Substitutions in a nanobody against a RelE/ParE family toxin

The target was the RelE/ParE family toxin of a Campylobacterota toxin-antitoxin system.

Target sequence: MQIIRDEKYILKLQSILNFIAKDSFDRANQFKNNLDNQIDNLVNMPLKCRKSIYFSDENIRDLIFMGYVIPYKIDENRITIIGINKYKDSLF

Starting nanobody, numbered sequentially: QLQLVESGGGLVQAGGSMRLSCAASGSISNYLIGWHRQAPGKQRELVAAIGGRDTQYNDSVKGRFTISRDNTKNTVYLQMNSLKVEDTAVYYCARFDQKSSDWDYWGQGTQVTVSS

Folding the sequences together gives this model.
């Protein structure tokens, strides 16, 4: 099973990392490394996370990480990381 | 191995314009390409990125900078307008790598100096 990061996810993550790095480059690096570890572990348990609140497709799940929501789609041989959004933005 | 070569930098007065080019030794049509910059004593930061569907800009350059791509020439451009002294930096282009989940294939950089 292969993980592919969509360009929308990559660009949104970069914006988040740039924001964190204004306070601490080390915190931004740790955020990225910890998130990458959780994403990489999805191949072991792809259906573990809850169904997406952003998409109606049953094959889309939401990974929750440090106040962010990371929707991903599960296909036969692929997990696609679709995006990343701040959870509190949808709660305000 | 993919090589990226930046060009077009130099000295320009504040308020001026400059266009940077990032020439690739191979096809870049399926990749996310980013222009980054590093000012003296600061961390390298993404300025603008272009993929197959999307572009993104750092807030500090929105409305002033435009990223574009010519896949037939394997080249990415950064048009910089209304330049400010704080835009002074070495500008690098890089490709995002899915396997490493990070930017790689960095060019050597091109110096942009904005004088007031």
């Amino acid at each position: 099973m292969q993980i592919i990061r969509d360009e929308k996810y990559i660009l949104k993550l970069q914006s988040i990392l740039n924001f964190i790095a204004k306070d601490s480059f080390d915190r931004a690096n740790q955020f990225k490394n910890n998130l990458d570890n959780q994403i990489d572990n999805l191949v072991n348990m792809p259906l573990k996370c809850r169904k997406s609140i952003y998409f109606s497709d049953e094959n889309i799940r939401d990974l929750i990480f440090m106040g962010y929501v990371i929707p991903y789609k599960i296909d036969e041989n692929r997990i696609t990381i679709i995006g990343i959004n701040k959870y509190k933005d949808s709660l305000f | 191995q993919l090589q990226l070569v930046e060009s077009g930098g130099g000295l320009v007065q504040a308020g001026g314009s400059m266009r940077l080019s990032c020439a690739a030794s191979g096809s870049i049509s399926n990749y996310l390409i980013g222009w980054h910059r590093q000012a003296p004593g600061k961390q390298r930061e993404l300025v603008a990125a272009i993929g197959g569907r999307d572009t993104q800009y750092n807030d500090s350059v929105k409305g002033r900078f435009t990223i574009s791509r010519d896949n037939t020439k394997n080249t990415v451009y950064l048009q910089m307008n209304s330049l400010k002294v704080e835009d002074t930096a070495v500008y690098y282009c890089a490709r995002f790598d899915q396997k490493s989940s990070d930017w790689d294939y960095w060019g050597q950089g091109t110096q942009v100096t904005v004088s007031s």

All structures and binding effects were computed, not measured, and may be mistaken.

The interaction between the target and the p.Asp54Gly mutant was predicted to be essentially unaffected. In CDR2, Asp54 had made a backbone hydrogen bond to target Glu7 while holding a like charge nearby. Glycine removed both, so the effects may have cancelled. The starting design remained the reference.

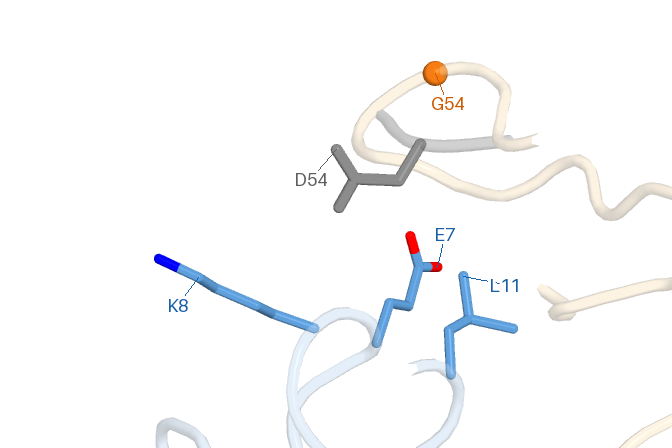
p.Asp54Gly, with the old side chain in gray, the new residue in orange and target Glu7, Lys8 and Leu11 in blue. Dashes in these pictures mark polar contacts in a single prediction; only those that persist from model to model count as bonds in the text.

When introduced into this binder, p.Asp54Arg/p.Ser101Glu severely impaired predicted binding. No reliable complex emerged. Ser101 in CDR3 had hydrogen-bonded to target Arg5 and Asp36, and a longer, acidic side chain may have been repelled by Asp36, although neither substitution was tested alone.

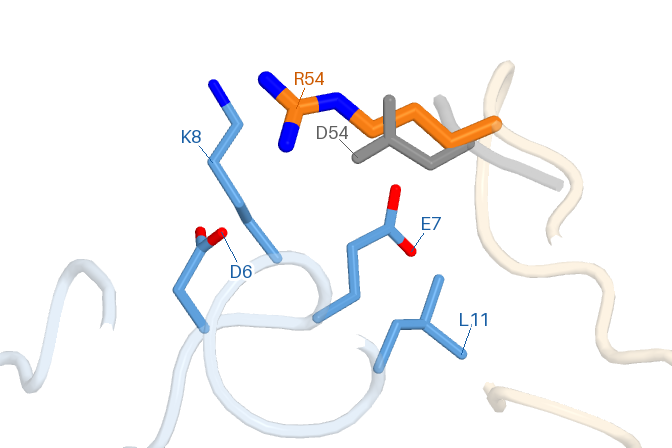
p.Asp54Arg laid onto the reference pose near target Asp6, Glu7 and Lys8.

Within the binder, p.Gln56Met increased the computed affinity. Gln56 in CDR2 had hydrogen-bonded to target Ser15 and the Leu11 backbone. Methionine instead lay against Leu11, Gln14 and Ser15, suggesting that this helix face preferred nonpolar packing. Binder Leu46 also gained a backbone hydrogen bond to target Asn18. This mutant became the reference.

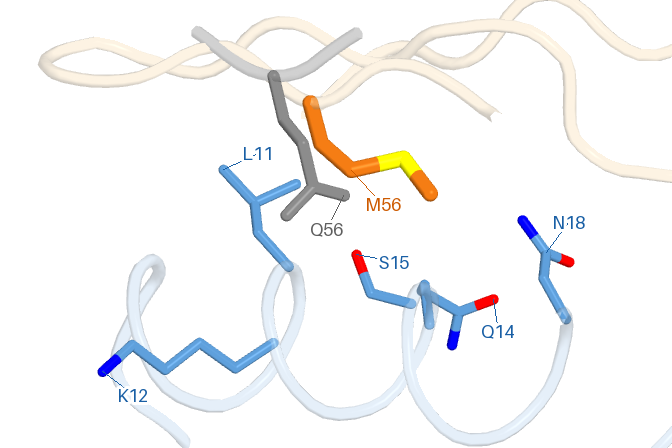
p.Gln56Met beside target Leu11, Gln14 and Ser15.

The p.Leu32Val/p.Gly52Asp mutant was expected to bind more tightly than the reference. In CDR1, the shorter valine rested against target Glu7 and Ile10, where leucine had met Ile10 and Leu11. Asp52 kept the backbone hydrogen bond to Glu7 but brought a like charge close. Valine's fit may have outweighed that repulsion, though the contributions were not separated. Both substitutions were carried forward.

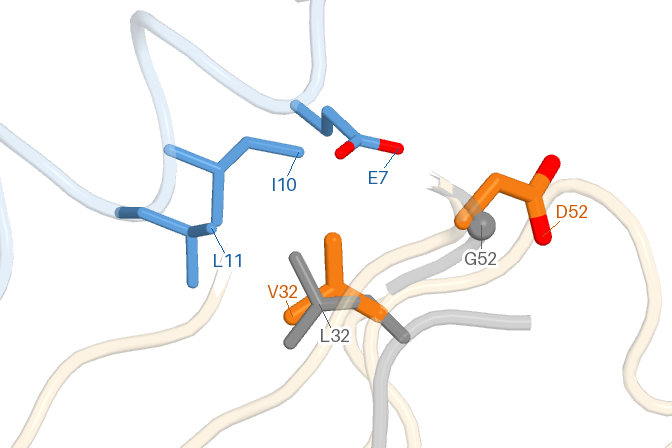
p.Leu32Val/p.Gly52Asp with target Glu7, Ile10 and Leu11.

With p.Asp52Leu/p.Asp54Gly/p.Met56Val, the modelled interaction benefited. Positions 52 and 54 shed their negative charges while keeping backbone hydrogen bonds to target Glu7, plausibly relieving repulsion. Val56 packed against target Glu7, Lys8 and Leu11. The binder shifted, bringing framework Gln43 and Arg44 into hydrogen bonds with target Asn18 and giving up a salt bridge from Asp59 to target Lys22. All three substitutions entered the reference, their individual shares unknown.

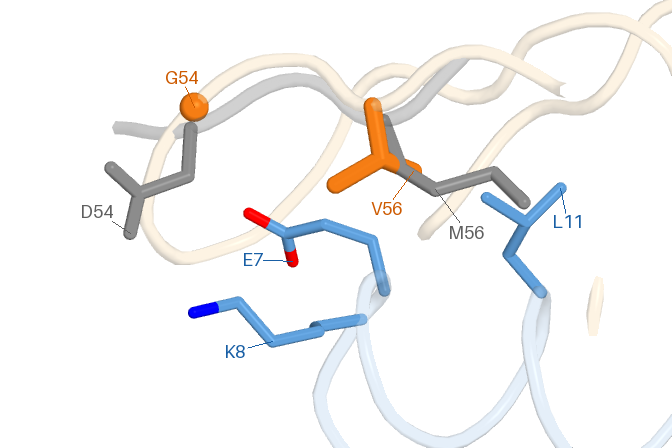
p.Asp54Gly/p.Met56Val near target Glu7, Lys8 and Leu11, with the old binder laid onto the new pose.

Introducing p.Arg53Tyr/p.Ser101Phe greatly weakened predicted binding and left the binder's placement uncertain. Tyrosine could not reproduce the salt bridge from Arg53 to target Asp6, nor phenylalanine the side-chain hydrogen bonds of Ser101. Either loss could have been responsible.

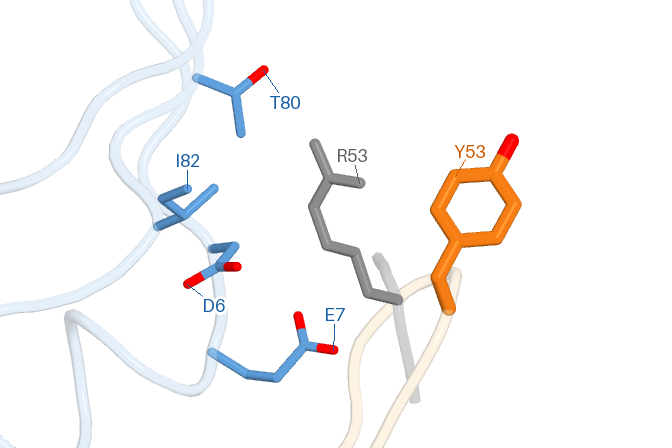
p.Arg53Tyr laid onto the reference pose near target Asp6, Glu7 and Ile82.

The p.Arg53Val/p.Gly54Tyr/p.Gln98Asp change sharply decreased the computed affinity. The binder adopted a different pose, with Val53 against target Leu17, Tyr54 against Gln14, Leu17 and Lys32, and Asp98 against Ser15. These contacts apparently did not replace the Arg53 salt bridge or the hold of Gln98 on the target strand at Ile4 and Arg5.

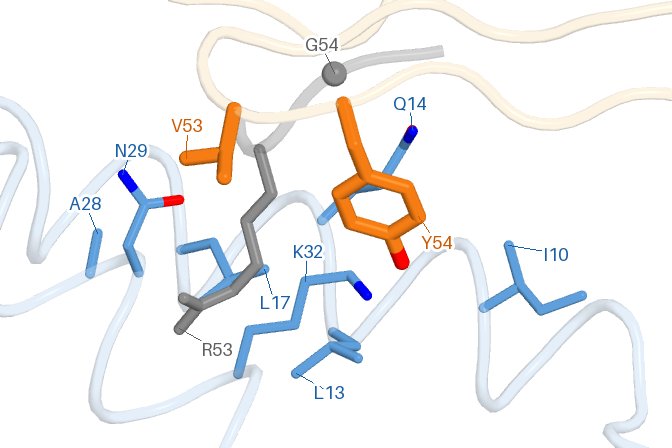
p.Arg53Val/p.Gly54Tyr near target Gln14, Leu17 and Lys32, with the old binder laid onto the new pose.

The p.Gly51His/p.Ser101Ile mutant was expected to bind far more weakly than the reference. It gave no dependable structure. Gly51 had only grazed target Glu7, but histidine may have crowded the binder's loop there, while isoleucine lacked the hydroxyl that Ser101 had offered target Arg5 and Asp36.

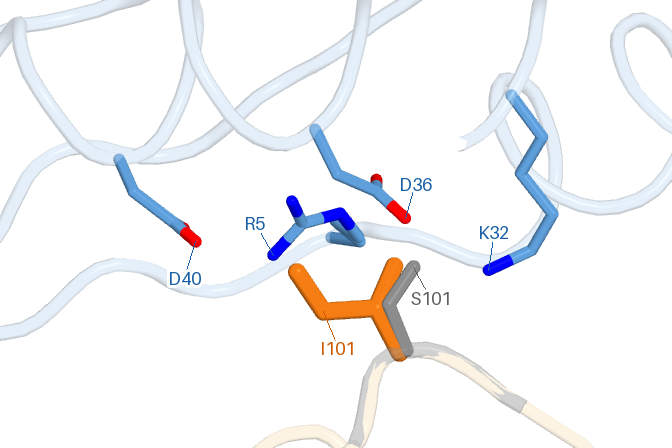
p.Ser101Ile laid onto the reference pose near target Arg5, Lys32 and Asp36.

For p.Gly51Leu/p.Arg53Tyr, the predicted interaction suffered heavily, and no convincing arrangement was found. The pair added bulk to CDR2 and removed the positive charge facing target Asp6, either of which might have dislodged the loop.

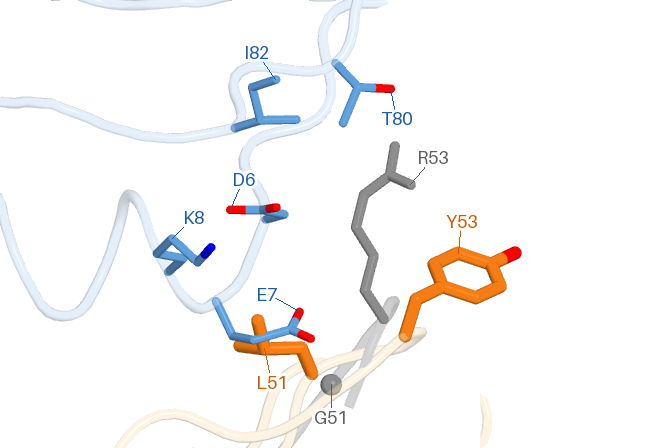
p.Gly51Leu/p.Arg53Tyr laid onto the reference pose near target Asp6, Glu7 and Lys8.

When placed in the reference, p.Leu52Asn/p.Asn58Asp impaired modelled binding. Asn52 retained the backbone hydrogen bond to target Glu7. Position 58, previously marginal, gained a hydrogen bond to target Asn18 and a salt bridge to Lys22. However, the binder moved and its Gln43 and Arg44 let go of Asn18, which may have cost more than the new bonds returned.

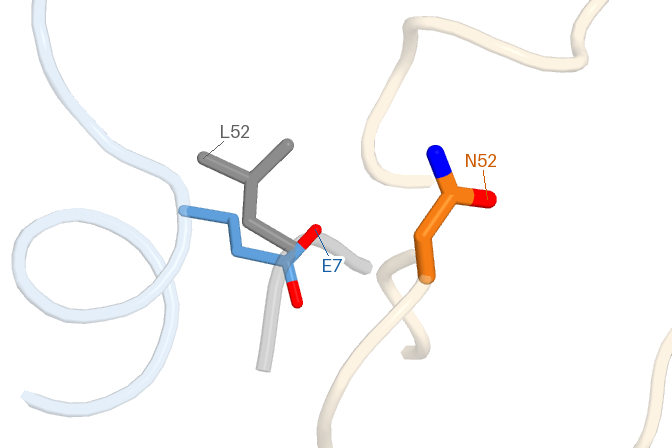
p.Leu52Asn beside target Glu7, with the old binder laid onto the new pose.

Within CDR3, p.Trp103Met decreased the predicted affinity. Tryptophan had leaned on target Ile10, whereas methionine met Gln14 in a shifted pose lacking the Gln43 and Arg44 bonds to target Asn18. The broad indole ring probably covered this hydrophobic spot better than a flexible chain.

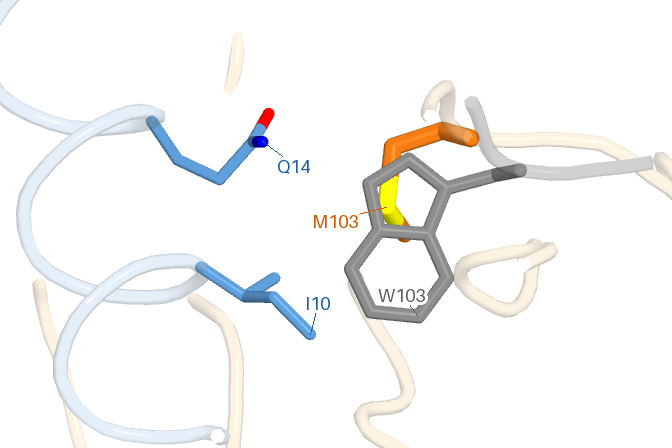
p.Trp103Met with target Ile10 and Gln14.

The p.Leu52Pro/p.Phe96Tyr mutant was expected to bind about as tightly as the reference. Tyr96 preserved the aromatic packing against target Arg5 and Ile10. Binder positions 52 and 54 lost their backbone hydrogen bonds to target Glu7, and Ser101 its bond to Arg5, but a new salt bridge from binder Arg53 to Glu7 may have compensated. The reference was retained.

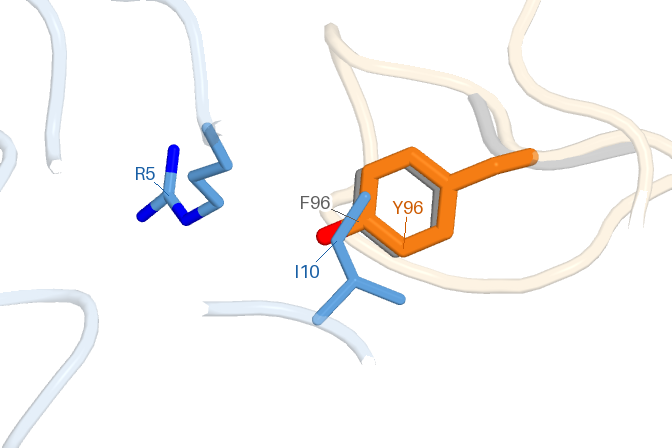
p.Phe96Tyr with target Arg5 and Ile10.

The computed interaction of the p.Tyr57Val/p.Gln98Glu/p.Ser100Tyr mutant with the target deteriorated greatly. Glu98 kept the glutamine's contacts and added a salt bridge to target Arg5, while positions 57 and 100 stayed peripheral. These local contacts did not explain the result, though binder Leu52 and Arg53 lost their backbone hydrogen bonds to target Glu7.

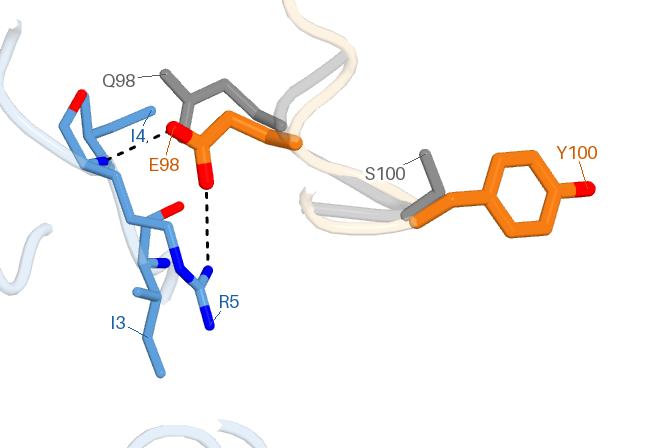
p.Gln98Glu/p.Ser100Tyr with target Ile3, Ile4 and Arg5.

Once introduced, p.Phe96Leu strongly impaired predicted binding. Leucine still reached target Ile10 but exchanged Arg5 for Gln14, and as the pose shifted, binder Val32 parted from target Glu7 and Gln43 from Asn18. Since tyrosine had been tolerated, position 96 seemed to need an aromatic ring, whose flat face can lie against arginine.

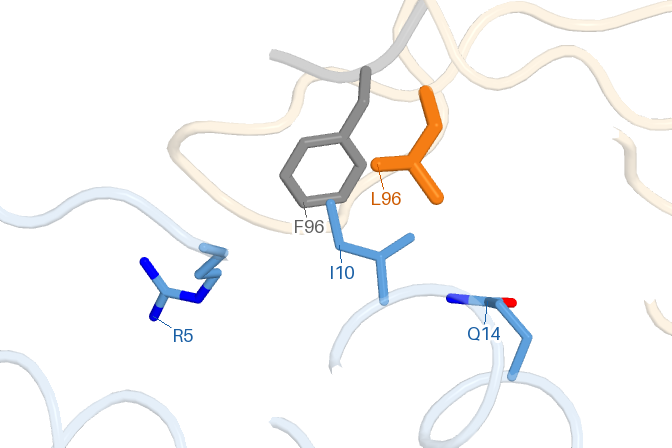
p.Phe96Leu with target Arg5, Ile10 and Gln14.

The p.Leu52Tyr/p.Ser101Gln/p.Trp103His change lowered the modelled affinity steeply, leaving no trustworthy pose. Glutamine may have been too long for the serine's site by target Arg5 and Asp36, and histidine too small and polar to cover Ile10. The part played by binder Tyr52 was unresolved.

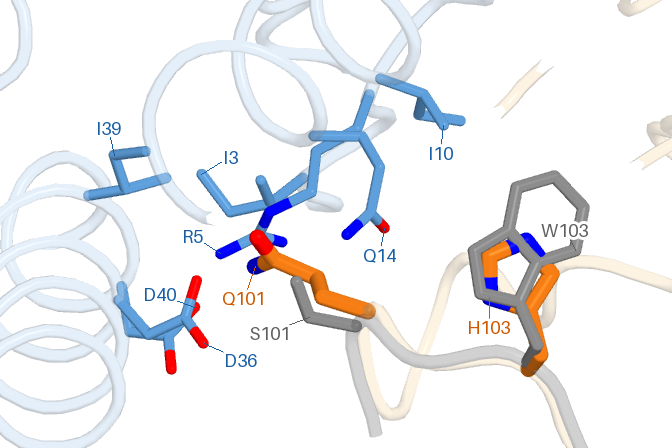
p.Ser101Gln/p.Trp103His laid onto the reference pose near target Arg5, Ile10 and Asp36.

The p.Val32Asp/p.Val56Arg mutant was expected to bind much more weakly than the reference, and could not be placed with confidence. Both valines had packed against the target helix. Aspartate would have put a negative charge by target Glu7 and Ile10, and arginine a bulky positive one by Lys8 and Leu11, probably spoiling that fit.

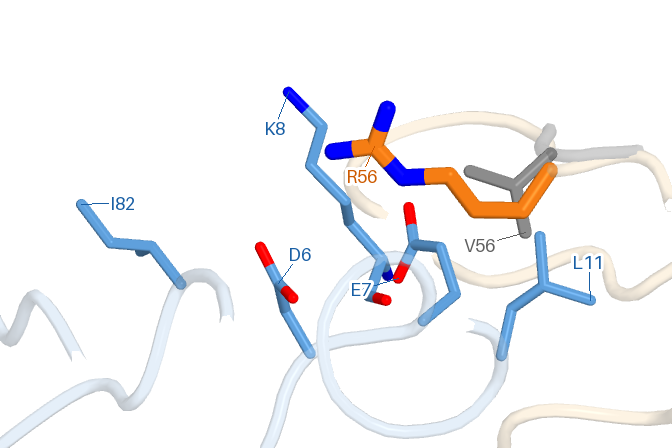
p.Val56Arg laid onto the reference pose near target Glu7, Lys8 and Leu11.

With p.Gly51Leu alone, the predicted interaction suffered severely, and no credible complex remained. Because glycine had made so little contact with target Glu7, its value presumably lay in leaving room or allowing a particular CDR2 backbone shape. This substitution could by itself have accounted for the p.Gly51Leu/p.Arg53Tyr result.

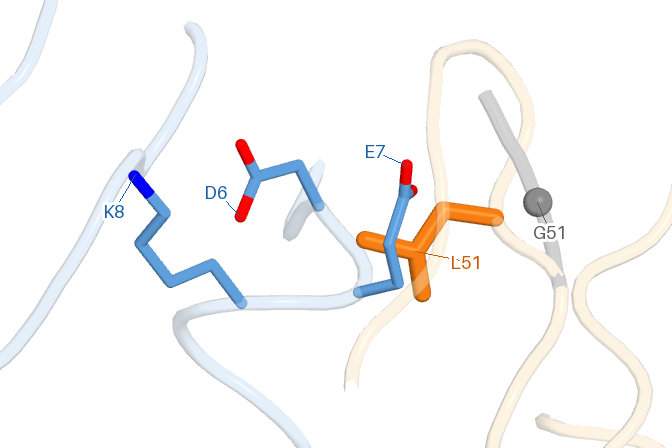
p.Gly51Leu laid onto the reference pose near target Asp6, Glu7 and Lys8.

Added to the reference, p.Gly51Phe/p.Leu52Asp greatly impaired computed binding. Phe51 reached target Ile4 and Glu7, but Asp52 had no lasting contact, and packing was lost between binder Val32, Leu46 and Arg53 and target Glu7, Gln14 and Asp6, respectively. Bulk at position 51 again seemed disruptive, possibly compounded by the acidic neighbour.

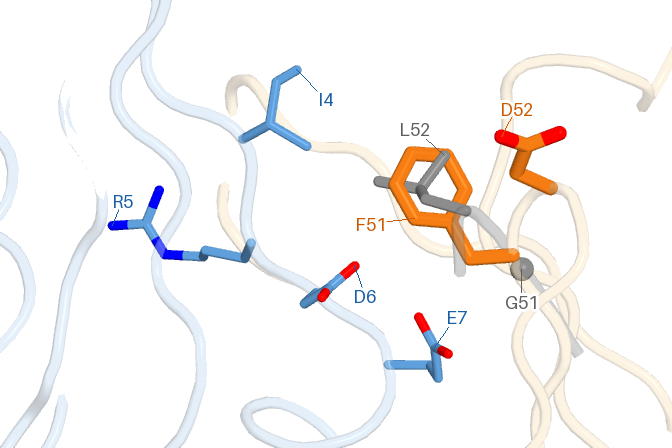
p.Gly51Phe/p.Leu52Asp with target Ile4, Asp6 and Glu7.

The best design overall was p.Leu32Val/p.Gly52Leu/p.Asp54Gly/p.Gln56Val relative to the start. It had a confidently modelled interface and was predicted to bind far better than the starting nanobody.

Final sequence: QLQLVESGGGLVQAGGSMRLSCAASGSISNYVIGWHRQAPGKQRELVAAIGLRGTVYNDSVKGRFTISRDNTKNTVYLQMNSLKVEDTAVYYCARFDQKSSDWDYWGQGTQVTVSS

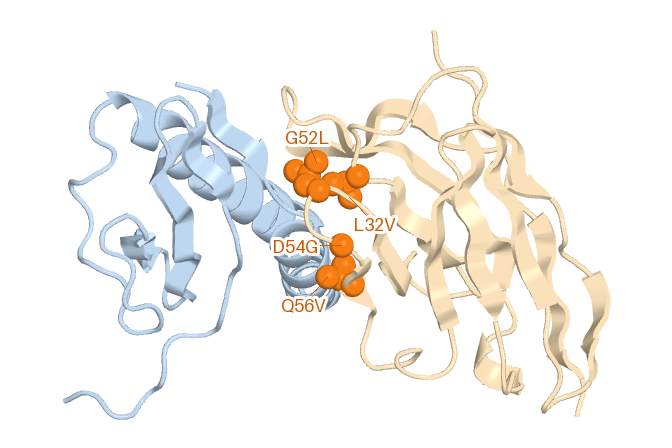
The final complex, with the target in pale blue, the binder in pale orange and side chains differing from the start as orange spheres.

The predictions favored nonpolar cover along the target helix from Glu7 to Gln14, supplied by binder Val32, Leu46, Val56 and the large ring of Trp103, with framework Gln43 and Arg44 bonding to target Asn18. In CDR2 they favored glycine at 51, uncharged residues at 52 and 54, backbone hydrogen bonds to target Glu7, and Arg53 facing target Asp6. In CDR3 they favored an aromatic residue at 96 against target Arg5 and Ile10, Gln98 along the target strand, and small, polar Ser101 by target Arg5 and Asp36, although Arg53, Gln98 and Ser101 were only ever replaced alongside other residues. They disfavored bulk at binder position 51, loss of the rings at 96 or 103, and combinations that put acidic side chains near target Glu7 or charges at binder positions 32 and 56.